Researcher: The surface this nanobody covers, on a Streptomyces helix-turn-helix domain-containing protein, is mainly one face of the N-terminal helix and a neighbouring proline-rich loop.

The target is: MEEQAFNTAVAGLIREARKRAGVTQVYLGRRAGLSRGSIANIEAGTQVPPLYRLALIALALNVQPAELLPPLQPDEAADLPARHAADVAAVWAQASKMRGDHGEG

The starting binder is: QVQLVESGGGLVQSGDSLRLSCTASGRTSSIKVMGWYRQAPGKRRELVADIYDPGVILYADSVKGRFTISRDNTKDTVYLQMNSLKPEDTAVYYCNARGHSPAENYWGKGTQVTVSS

In silico complex, binder last:
Amino acid sequence: MEEQAFNTAVAGLIREARKRAGVTQVYLGRRAGLSRGSIANIEAGTQVPPLYRLALIALALNVQPAELLPPLQPDEAADLPARHAADVAAVWAQASKMRGDHGEG
Amino acid sequence: QVQLVESGGGLVQSGDSLRLSCTASGRTSSIKVMGWYRQAPGKRRELVADIYDPGVILYADSVKGRFTISRDNTKDTVYLQMNSLKPEDTAVYYCNARGHSPAENYWGKGTQVTVSS
């Protein structure tokens, strides 16, 4: 995934999350310790938020930071035969289940 | 645990249009992005379009202005409208769905699109 595409996706995800939360750029800036101008630039994709500021944005919008990040494009799977791609996905699904199911309930 | 079924491929002439569709079934609640990738013989599989939310879409530069991705969230279905097709668009087109976990990466079997001169 190219950097410009990644930053464009993050910008769009932040903007859509803010709109869904029904808050202004001014409010979001106050909660994240950023100016309204910085929020506007971040949502336009012309400024990249530092990692901690992304977390504060997520907190202010009542979402997890992962919801403001695009899932990575499948770079390694692009050259795999379809049967091998399915095997890789099965391995990752099992690993995620082990992490995601710590509580068993 | 997610299955993707593509349809709409075929043989067309340069300048024609095609519409691909892909329906996701199974445990789809973890999917955060759906998209289309294509692979021509002897080439790497490449992005055509990703759609995250109705307003967050990424296109490959080679298809901007000609292809449109859209999504029907009520049917877990993504569409690719391909206009002004060119011979260089000839490829197998794969539906892809991803979540945030590396294990949440699902592929369709692909549908052939062939554009003759």
């Amino acid at each position: 995934m190219e950097e410009q595409a990644f930053n464009t996706a993050v910008a769009g995800l932040i903007r859509e999350a803010r709109k869904r939360a029904g808050v202004t750029q001014v409010y979001l800036g106050r909660r994240a310790g950023l100016s309204r101008g910085s929020i506007a630039n971040i949502e336009a994709g012309t400024q990249v938020p530092p990692l901690y500021r992304l977390a504060l944005i997520a907190l202010a919008l009542n979402v997890q930071p992962a919801e403001l990040l695009p899932p990575l494009q499948p770079d390694e799977a692009a050259d795999l035969p379809a049967r091998h791609a399915a095997d890789v996905a099965a391995v990752w699904a099992q690993a995620s289940k082990m992490r995601g199911d710590h509580g068993e309930g | 645990q997610v299955q993707l079924v593509e349809s709409g491929g075929g043989l067309v002439q340069s300048g024609d249009s095609l519409r691909l569709s892909c329906t996701a079934s199974g445990r789809t609640s973890s999917i955060k992005v759906m998209g289309w990738y294509r692979q021509a013989p002897g080439k790497r599989r490449e992005l055509v379009a990703d759609i995250y939310d109705p307003g967050v879409i990424l296109y490959a530069d080679s298809v901007k202005g000609r292809f449109t991705i859209s999504r029907d969230n009520t049917k877990d279905t993504v569409y690719l409208q391909m206009n002004s097709l060119k011979p260089e668009d000839t490829a197998v087109y794969y539906c892809n769905a991803r979540g945030h976990s590396p294990a949440e990466n699902y592929w369709g079997k692909g549908t052939q699109v062939t554009v003759s001169s």

How do they meet?

Modeller: Structures and outcomes here come from computed predictions of the interface, not from measurements. Numbering is sequential along each chain, with no antibody scheme. The binder's CDR2 lies along the target helix from Ala5 to Leu13, all three CDRs converge on target Pro71, and framework Tyr37 and Trp107 meet target Pro74.

Researcher: What does Gly99Leu do in CDR3?

Modeller: It is predicted to diminish binding. Glycine grazes target Pro71, while leucine finds no steady partner. Despite new contacts nearby, binder Arg98 loses its hydrogen bond to the Pro71 backbone, suggesting that the side chain disturbs CDR3's shape.

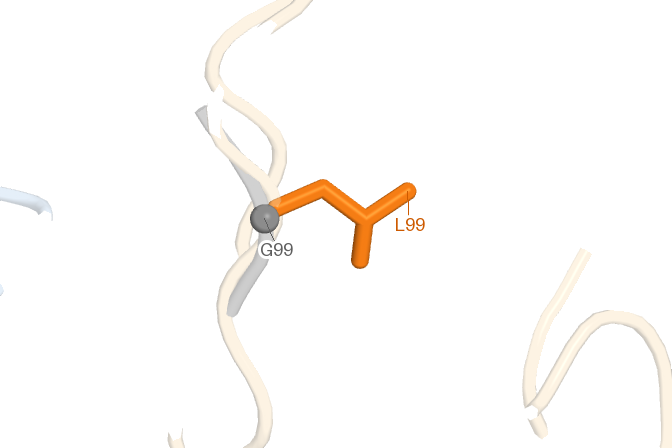
Gly99Leu has no target residue near enough to draw; close-ups show old side chains in gray, new ones in orange and target residues in blue. Only one of the repeated predictions is pictured each time, with dashes for its possible hydrogen bonds; only those that persist from model to model count as bonds in the text.

Researcher: And Asp53Leu in CDR2?

Modeller: The predicted effect is neutral. Aspartate has no lasting contact, whereas leucine reaches target Leu13 and Glu16, and binder Arg45 gains a salt bridge to target Glu76. The extra contacts bring no evident benefit, so the parent sequence stays.

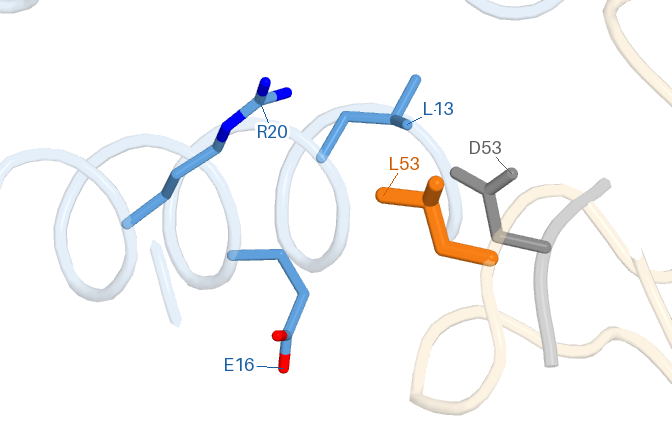
Asp53Leu is shown with target Leu13, Glu16 and Arg20.

Researcher: What about Gly55Ile in the same loop?

Modeller: The modelled interaction gets weaker. Glycine has no steady target contact, and isoleucine only brushes target Glu16. The loop may need a backbone shape that glycine adopts more easily.

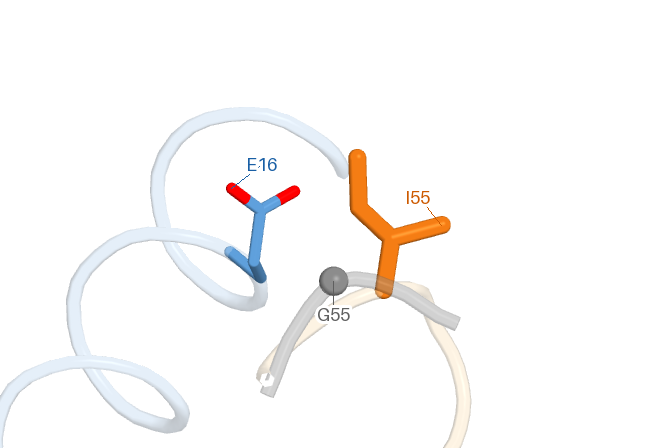
Gly55Ile appears beside target Glu16.

Researcher: How does Arg98Asn fare in CDR3?

Modeller: It is predicted to destabilize the complex severely. Arginine hydrogen-bonds to the backbone of target Pro71 and Leu72 and rests against Pro74. With asparagine, no reliable binding arrangement emerges, plausibly because it is too short to reach those backbone groups.

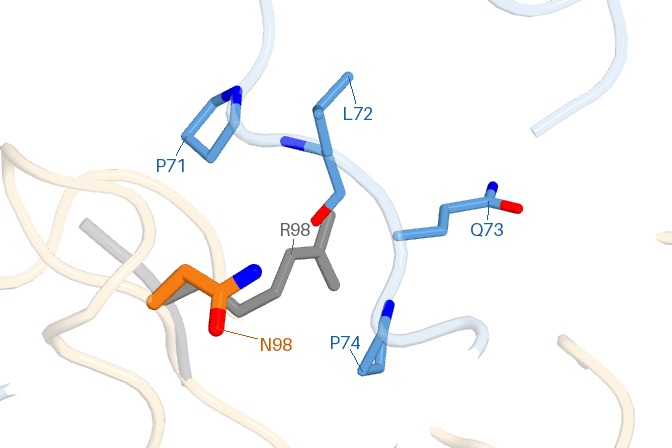
Arg98Asn is overlaid on the earlier pose, with target Pro71, Leu72, Gln73 and Pro74.

Researcher: What happens with Tyr52Trp in CDR2?

Modeller: The predicted effect is negative. Tryptophan keeps tyrosine's contacts with target Ala9, Pro70 and Pro71 and adds Met1 and Leu13. The contacts don't explain the decline, though the larger ring may fit less comfortably between helix and loop.

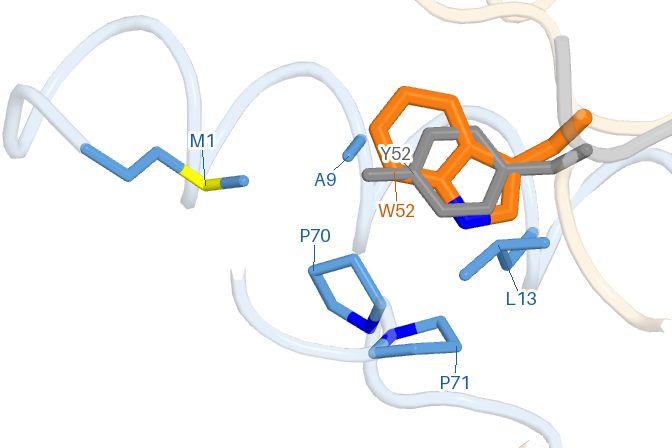
Tyr52Trp is shown among target Met1, Ala9, Leu13, Pro70 and Pro71.

Researcher: And Asp50Asn, also in CDR2?

Modeller: It is predicted to be very harmful. Aspartate only skims target Gln73, yet the asparagine design cannot be placed with confidence. The charge might organize nearby binder side chains, since so faint a contact hardly accounts for the loss.

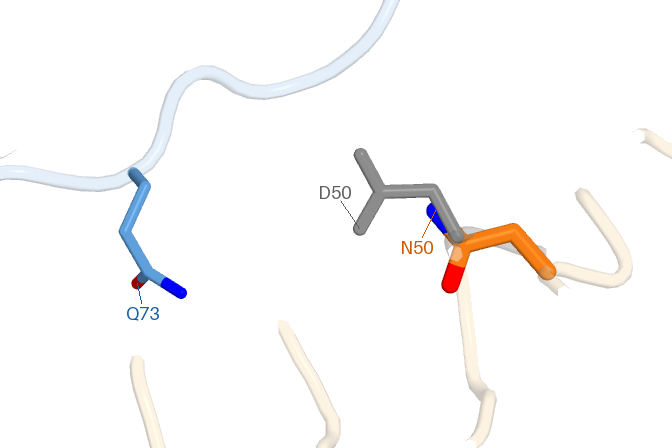
Asp50Asn appears with target Gln73.

Researcher: What does Val33Met+His100Tyr+Ala103Phe do across CDR1 and CDR3?

Modeller: The modelled interaction gets far weaker. In the parent sequence, Val33 touches target Pro71, His100 meets target Pro71 and bonds to the backbone of target Ala66, and Ala103 touches target Ala93. The new design has no dependable pose. Crowding is plausible, as each side chain grows, but no single mutation can be blamed.

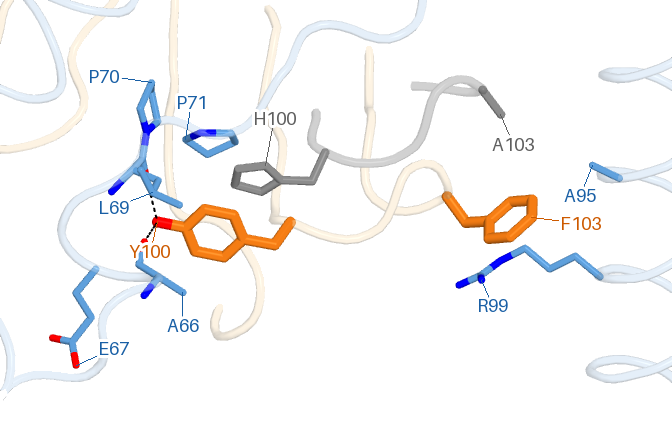
His100Tyr and Ala103Phe are shown with target residues including Ala66, Pro71, Ala95 and Arg99.

Researcher: How about Lys32Phe+Asp53Lys+Ile57Thr, across CDR1 and CDR2?

Modeller: This design is predicted to boost binding and becomes the parent sequence. Lys32 contacts only target Pro71, whereas phenylalanine also reaches Leu13 and Glu67. Binder Tyr52 gains target Leu13, and binder Arg98 gains target Gln73. Positions 53 and 57 lack steady target contacts before and after. A ring bridging the nonpolar Leu13 and Pro71 is an appealing explanation, but the mutations' contributions cannot be separated.

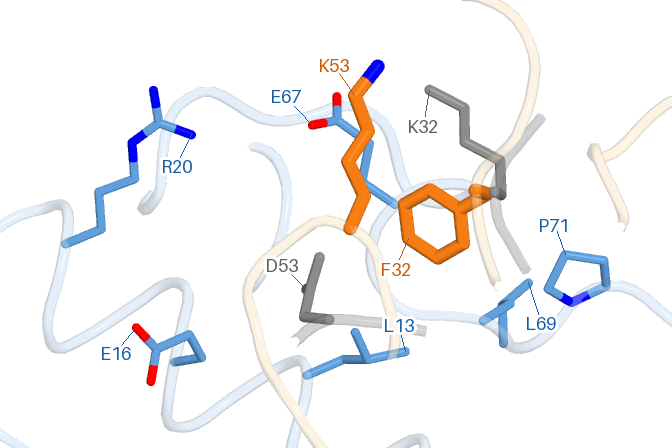
Lys32Phe and Asp53Lys appear with target Leu13, Glu16, Arg20, Glu67, Leu69 and Pro71.

Researcher: What follows from Pro54Leu in CDR2?

Modeller: The predicted effect is strongly negative. Leucine keeps proline's contact with target Leu13 and adds Arg20, while binder Leu58 shifts from target Ala5 to Ala9. Proline's rigidity may hold CDR2 in register along the helix.

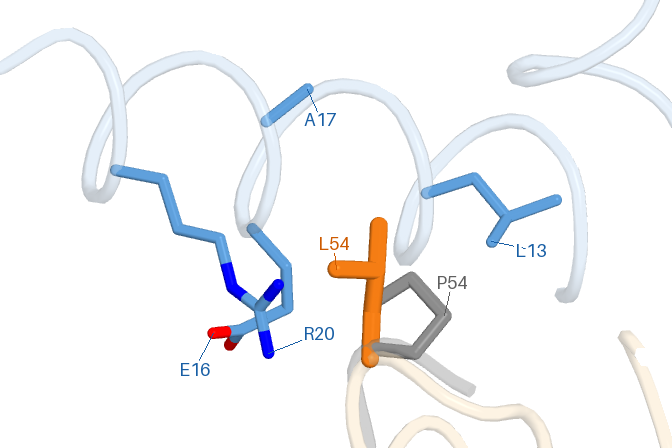
Pro54Leu is shown with target Leu13, Glu16, Ala17 and Arg20.

Researcher: And Val33Ala in CDR1?

Modeller: It is predicted to stabilize the complex, and it is carried forward. Both residues sit against target Pro71, so the contacts leave the gain unexplained. A smaller side chain may let that proline settle more snugly.

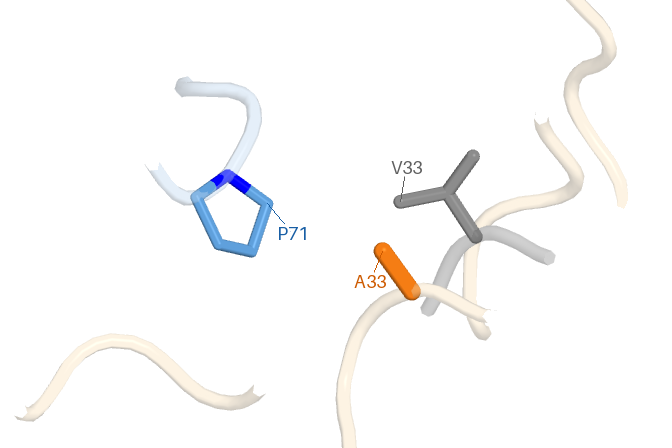
Val33Ala appears beside target Pro71.

Researcher: What does Asn96Leu do at the base of CDR3?

Modeller: It is predicted to diminish binding sharply. Asparagine hydrogen-bonds to target Gln73, and the leucine design finds no convincing placement. Leucine is similar in size but cannot make that bond, so polarity probably matters here.

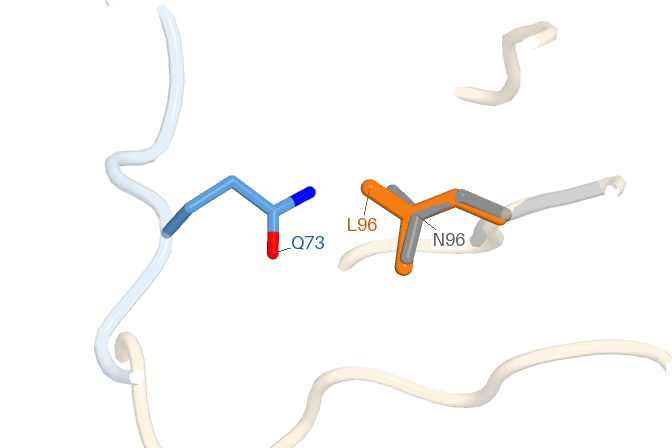
Asn96Leu is overlaid on the earlier pose beside target Gln73.

Researcher: And Ala103Leu, further along CDR3?

Modeller: It is predicted to be harmless, with no real gain, and is not kept. Alanine has no steady partner in this parent sequence. Leucine reaches target Ser96 and Arg99, but binder Asn105 loses contact with target Pro74, perhaps an even trade.

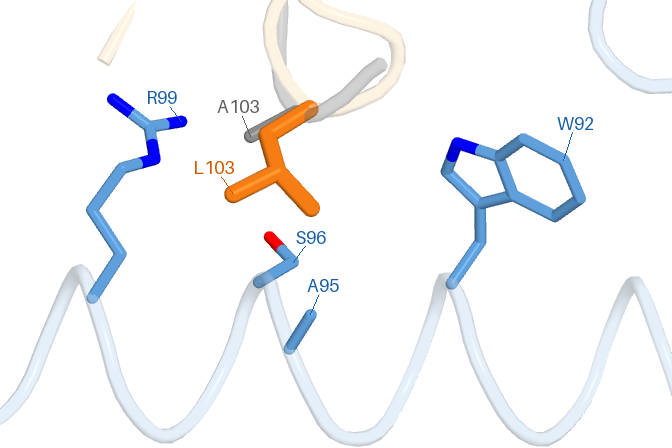
Ala103Leu is shown with target Trp92, Ala95, Ser96 and Arg99.

Researcher: How does Arg98Phe in CDR3 compare?

Modeller: The modelled interaction gets much weaker. Phenylalanine lies against target Pro71 and Gln73 as arginine does, but the hydrogen bond to the Pro71 backbone disappears, and binder Ala33 loses that proline too. Together with the asparagine design, this suggests that the position needs both reach and hydrogen-bond donors.

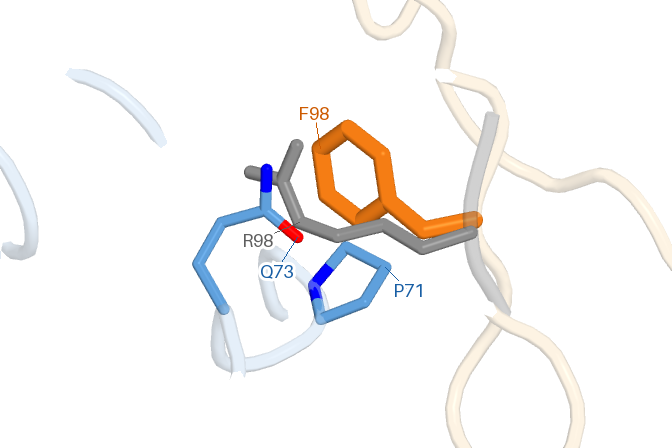
Arg98Phe appears with target Pro71 and Gln73.

Researcher: What about Pro102Ile in CDR3?

Modeller: The predicted effect is positive, and the mutation joins the parent sequence. Either residue contacts target Pro74. In the framework, Trp107 gains a hydrogen bond to target Asp75, while Tyr37 loses one to target Gln73. Releasing proline's constraint may let the loop settle better while keeping a nonpolar contact.

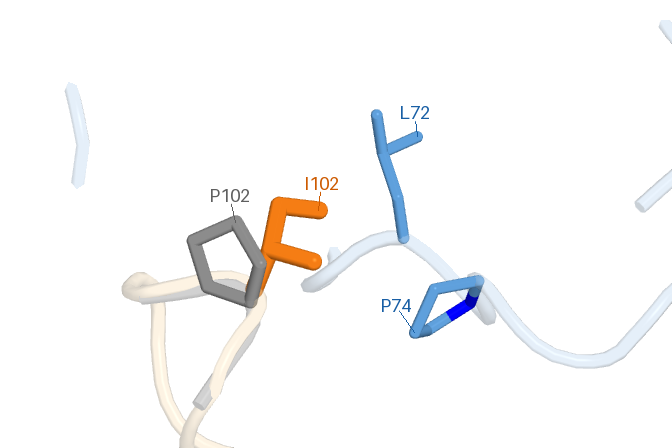
Pro102Ile is shown with target Leu72 and Pro74.

Researcher: And His100Met in that loop?

Modeller: It is predicted to be harmful. Histidine hydrogen-bonds to the backbone of target Ala66 and Leu69 and nestles against Ala66 and Pro71. Methionine retains only the Ala66 packing, so a polar ring seems to suit this exposed backbone better.

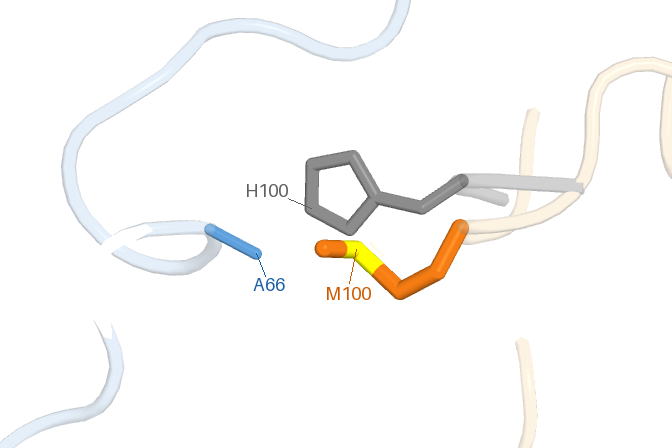
His100Met appears beside target Ala66.

Researcher: What does Pro54Tyr do in CDR2?

Modeller: It is predicted to destabilize the complex. Proline touches target Leu13, and its backbone hydrogen-bonds to target Arg20. Tyrosine merely leans on Arg20, and binder Tyr52 also loses Leu13. Binder Lys53 gains a salt bridge to target Glu67 and binder Tyr37 regains its bond to target Gln73, but these apparently cannot compensate. As with leucine, CDR2's seating seems disturbed.

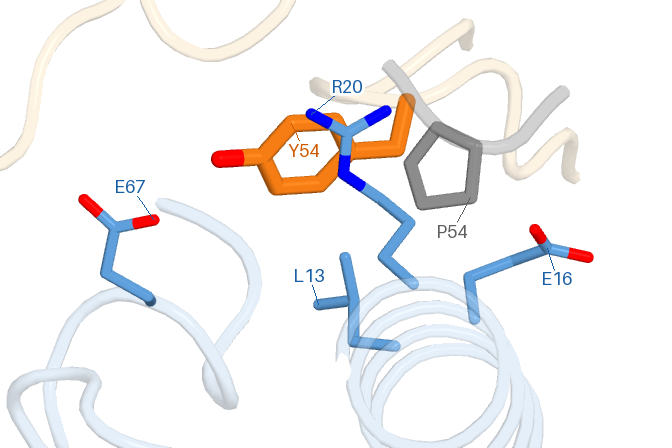
Pro54Tyr is shown with target Leu13, Glu16, Arg20 and Glu67.

Researcher: How does Glu104Asp fare in CDR3?

Modeller: The modelled interaction is about the same, and the parent sequence stays. Neither residue steadily engages the target, so shortening the side chain while keeping its charge probably alters little.

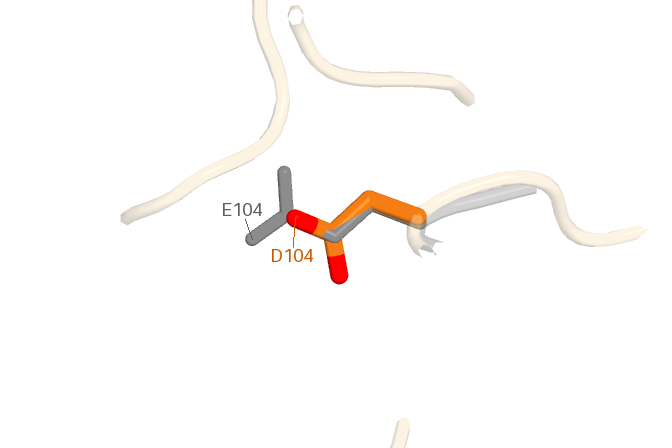
Glu104Asp is shown with no target residue close enough to draw.

Researcher: And Phe32His+Gly99Ser+His100Gln, across CDR1 and CDR3?

Modeller: The combination is predicted to diminish binding. His32 only grazes target Pro71, where phenylalanine spans Leu13, Glu67 and Pro71. Ser99, like glycine, hardly meets that proline. Gln100 lacks histidine's backbone bonds and just brushes target Ala66 and Glu67, and binder Arg98 loses target Gln73. Any of these losses could contribute.

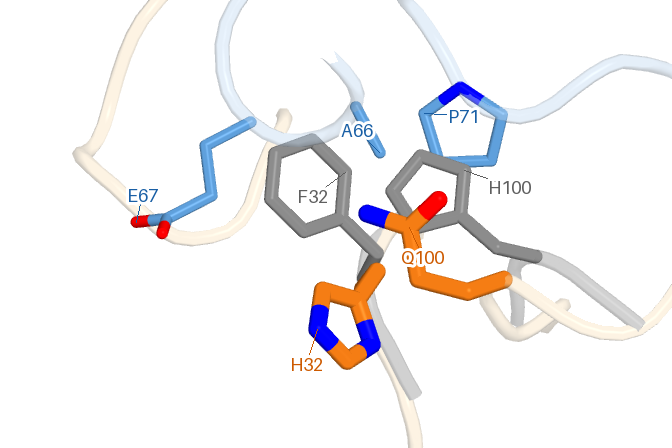
His100Gln and Phe32His appear with target Ala66, Glu67 and Pro71.

Researcher: Which design comes out best overall?

Modeller: The one carrying Lys32Phe+Val33Ala+Asp53Lys+Ile57Thr+Pro102Ile. Its modelled interaction is far stronger than the starting binder's, and its interface is predicted with confidence.

Its sequence is: QVQLVESGGGLVQSGDSLRLSCTASGRTSSIFAMGWYRQAPGKRRELVADIYKPGVTLYADSVKGRFTISRDNTKDTVYLQMNSLKPEDTAVYYCNARGHSIAENYWGKGTQVTVSS

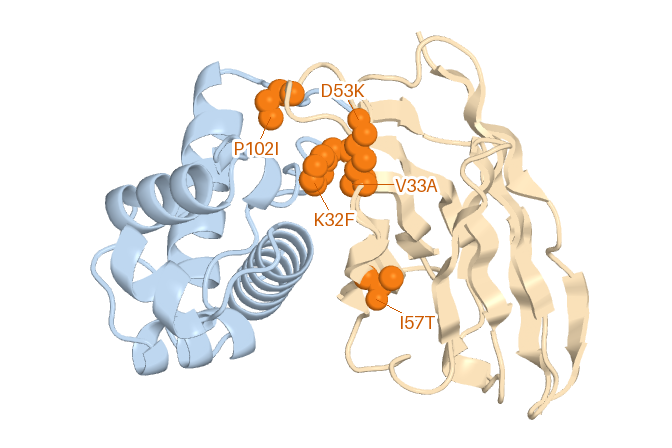
The final complex shows the target in pale blue, the binder in pale orange and side chains that differ from the start as orange spheres.

Researcher: What does this target want from a binder?

Modeller: The predictions favor a close nonpolar fit around target Leu13 and Pro71, with aromatic binder residues Phe32 and Tyr52, a small Ala33 and a rigid Pro54, though Phe32 is supported only by combined mutations. Binder Val56 and Leu58 cover more of the helix, and Ile102 supplies a nonpolar contact with target Pro74.

Along the target's loop, they favor well-placed hydrogen bonds: a long Arg98 reaching the backbone of target Pro71 and Leu72, His100 bonding to the backbone of target Ala66 and Leu69, and Asn96 pairing with target Gln73. Binder Asn105 and Trp107 extend this network to target Asp75.

They disfavor making binder positions 96, 98 or 100 nonpolar, shortening Arg98, neutralizing Asp50, enlarging Tyr52 or Pro54, and putting bulky side chains at Gly55 or Gly99. Extra contacts alone, as with leucine at binder position 53 or 103, bring no predicted gain in binding.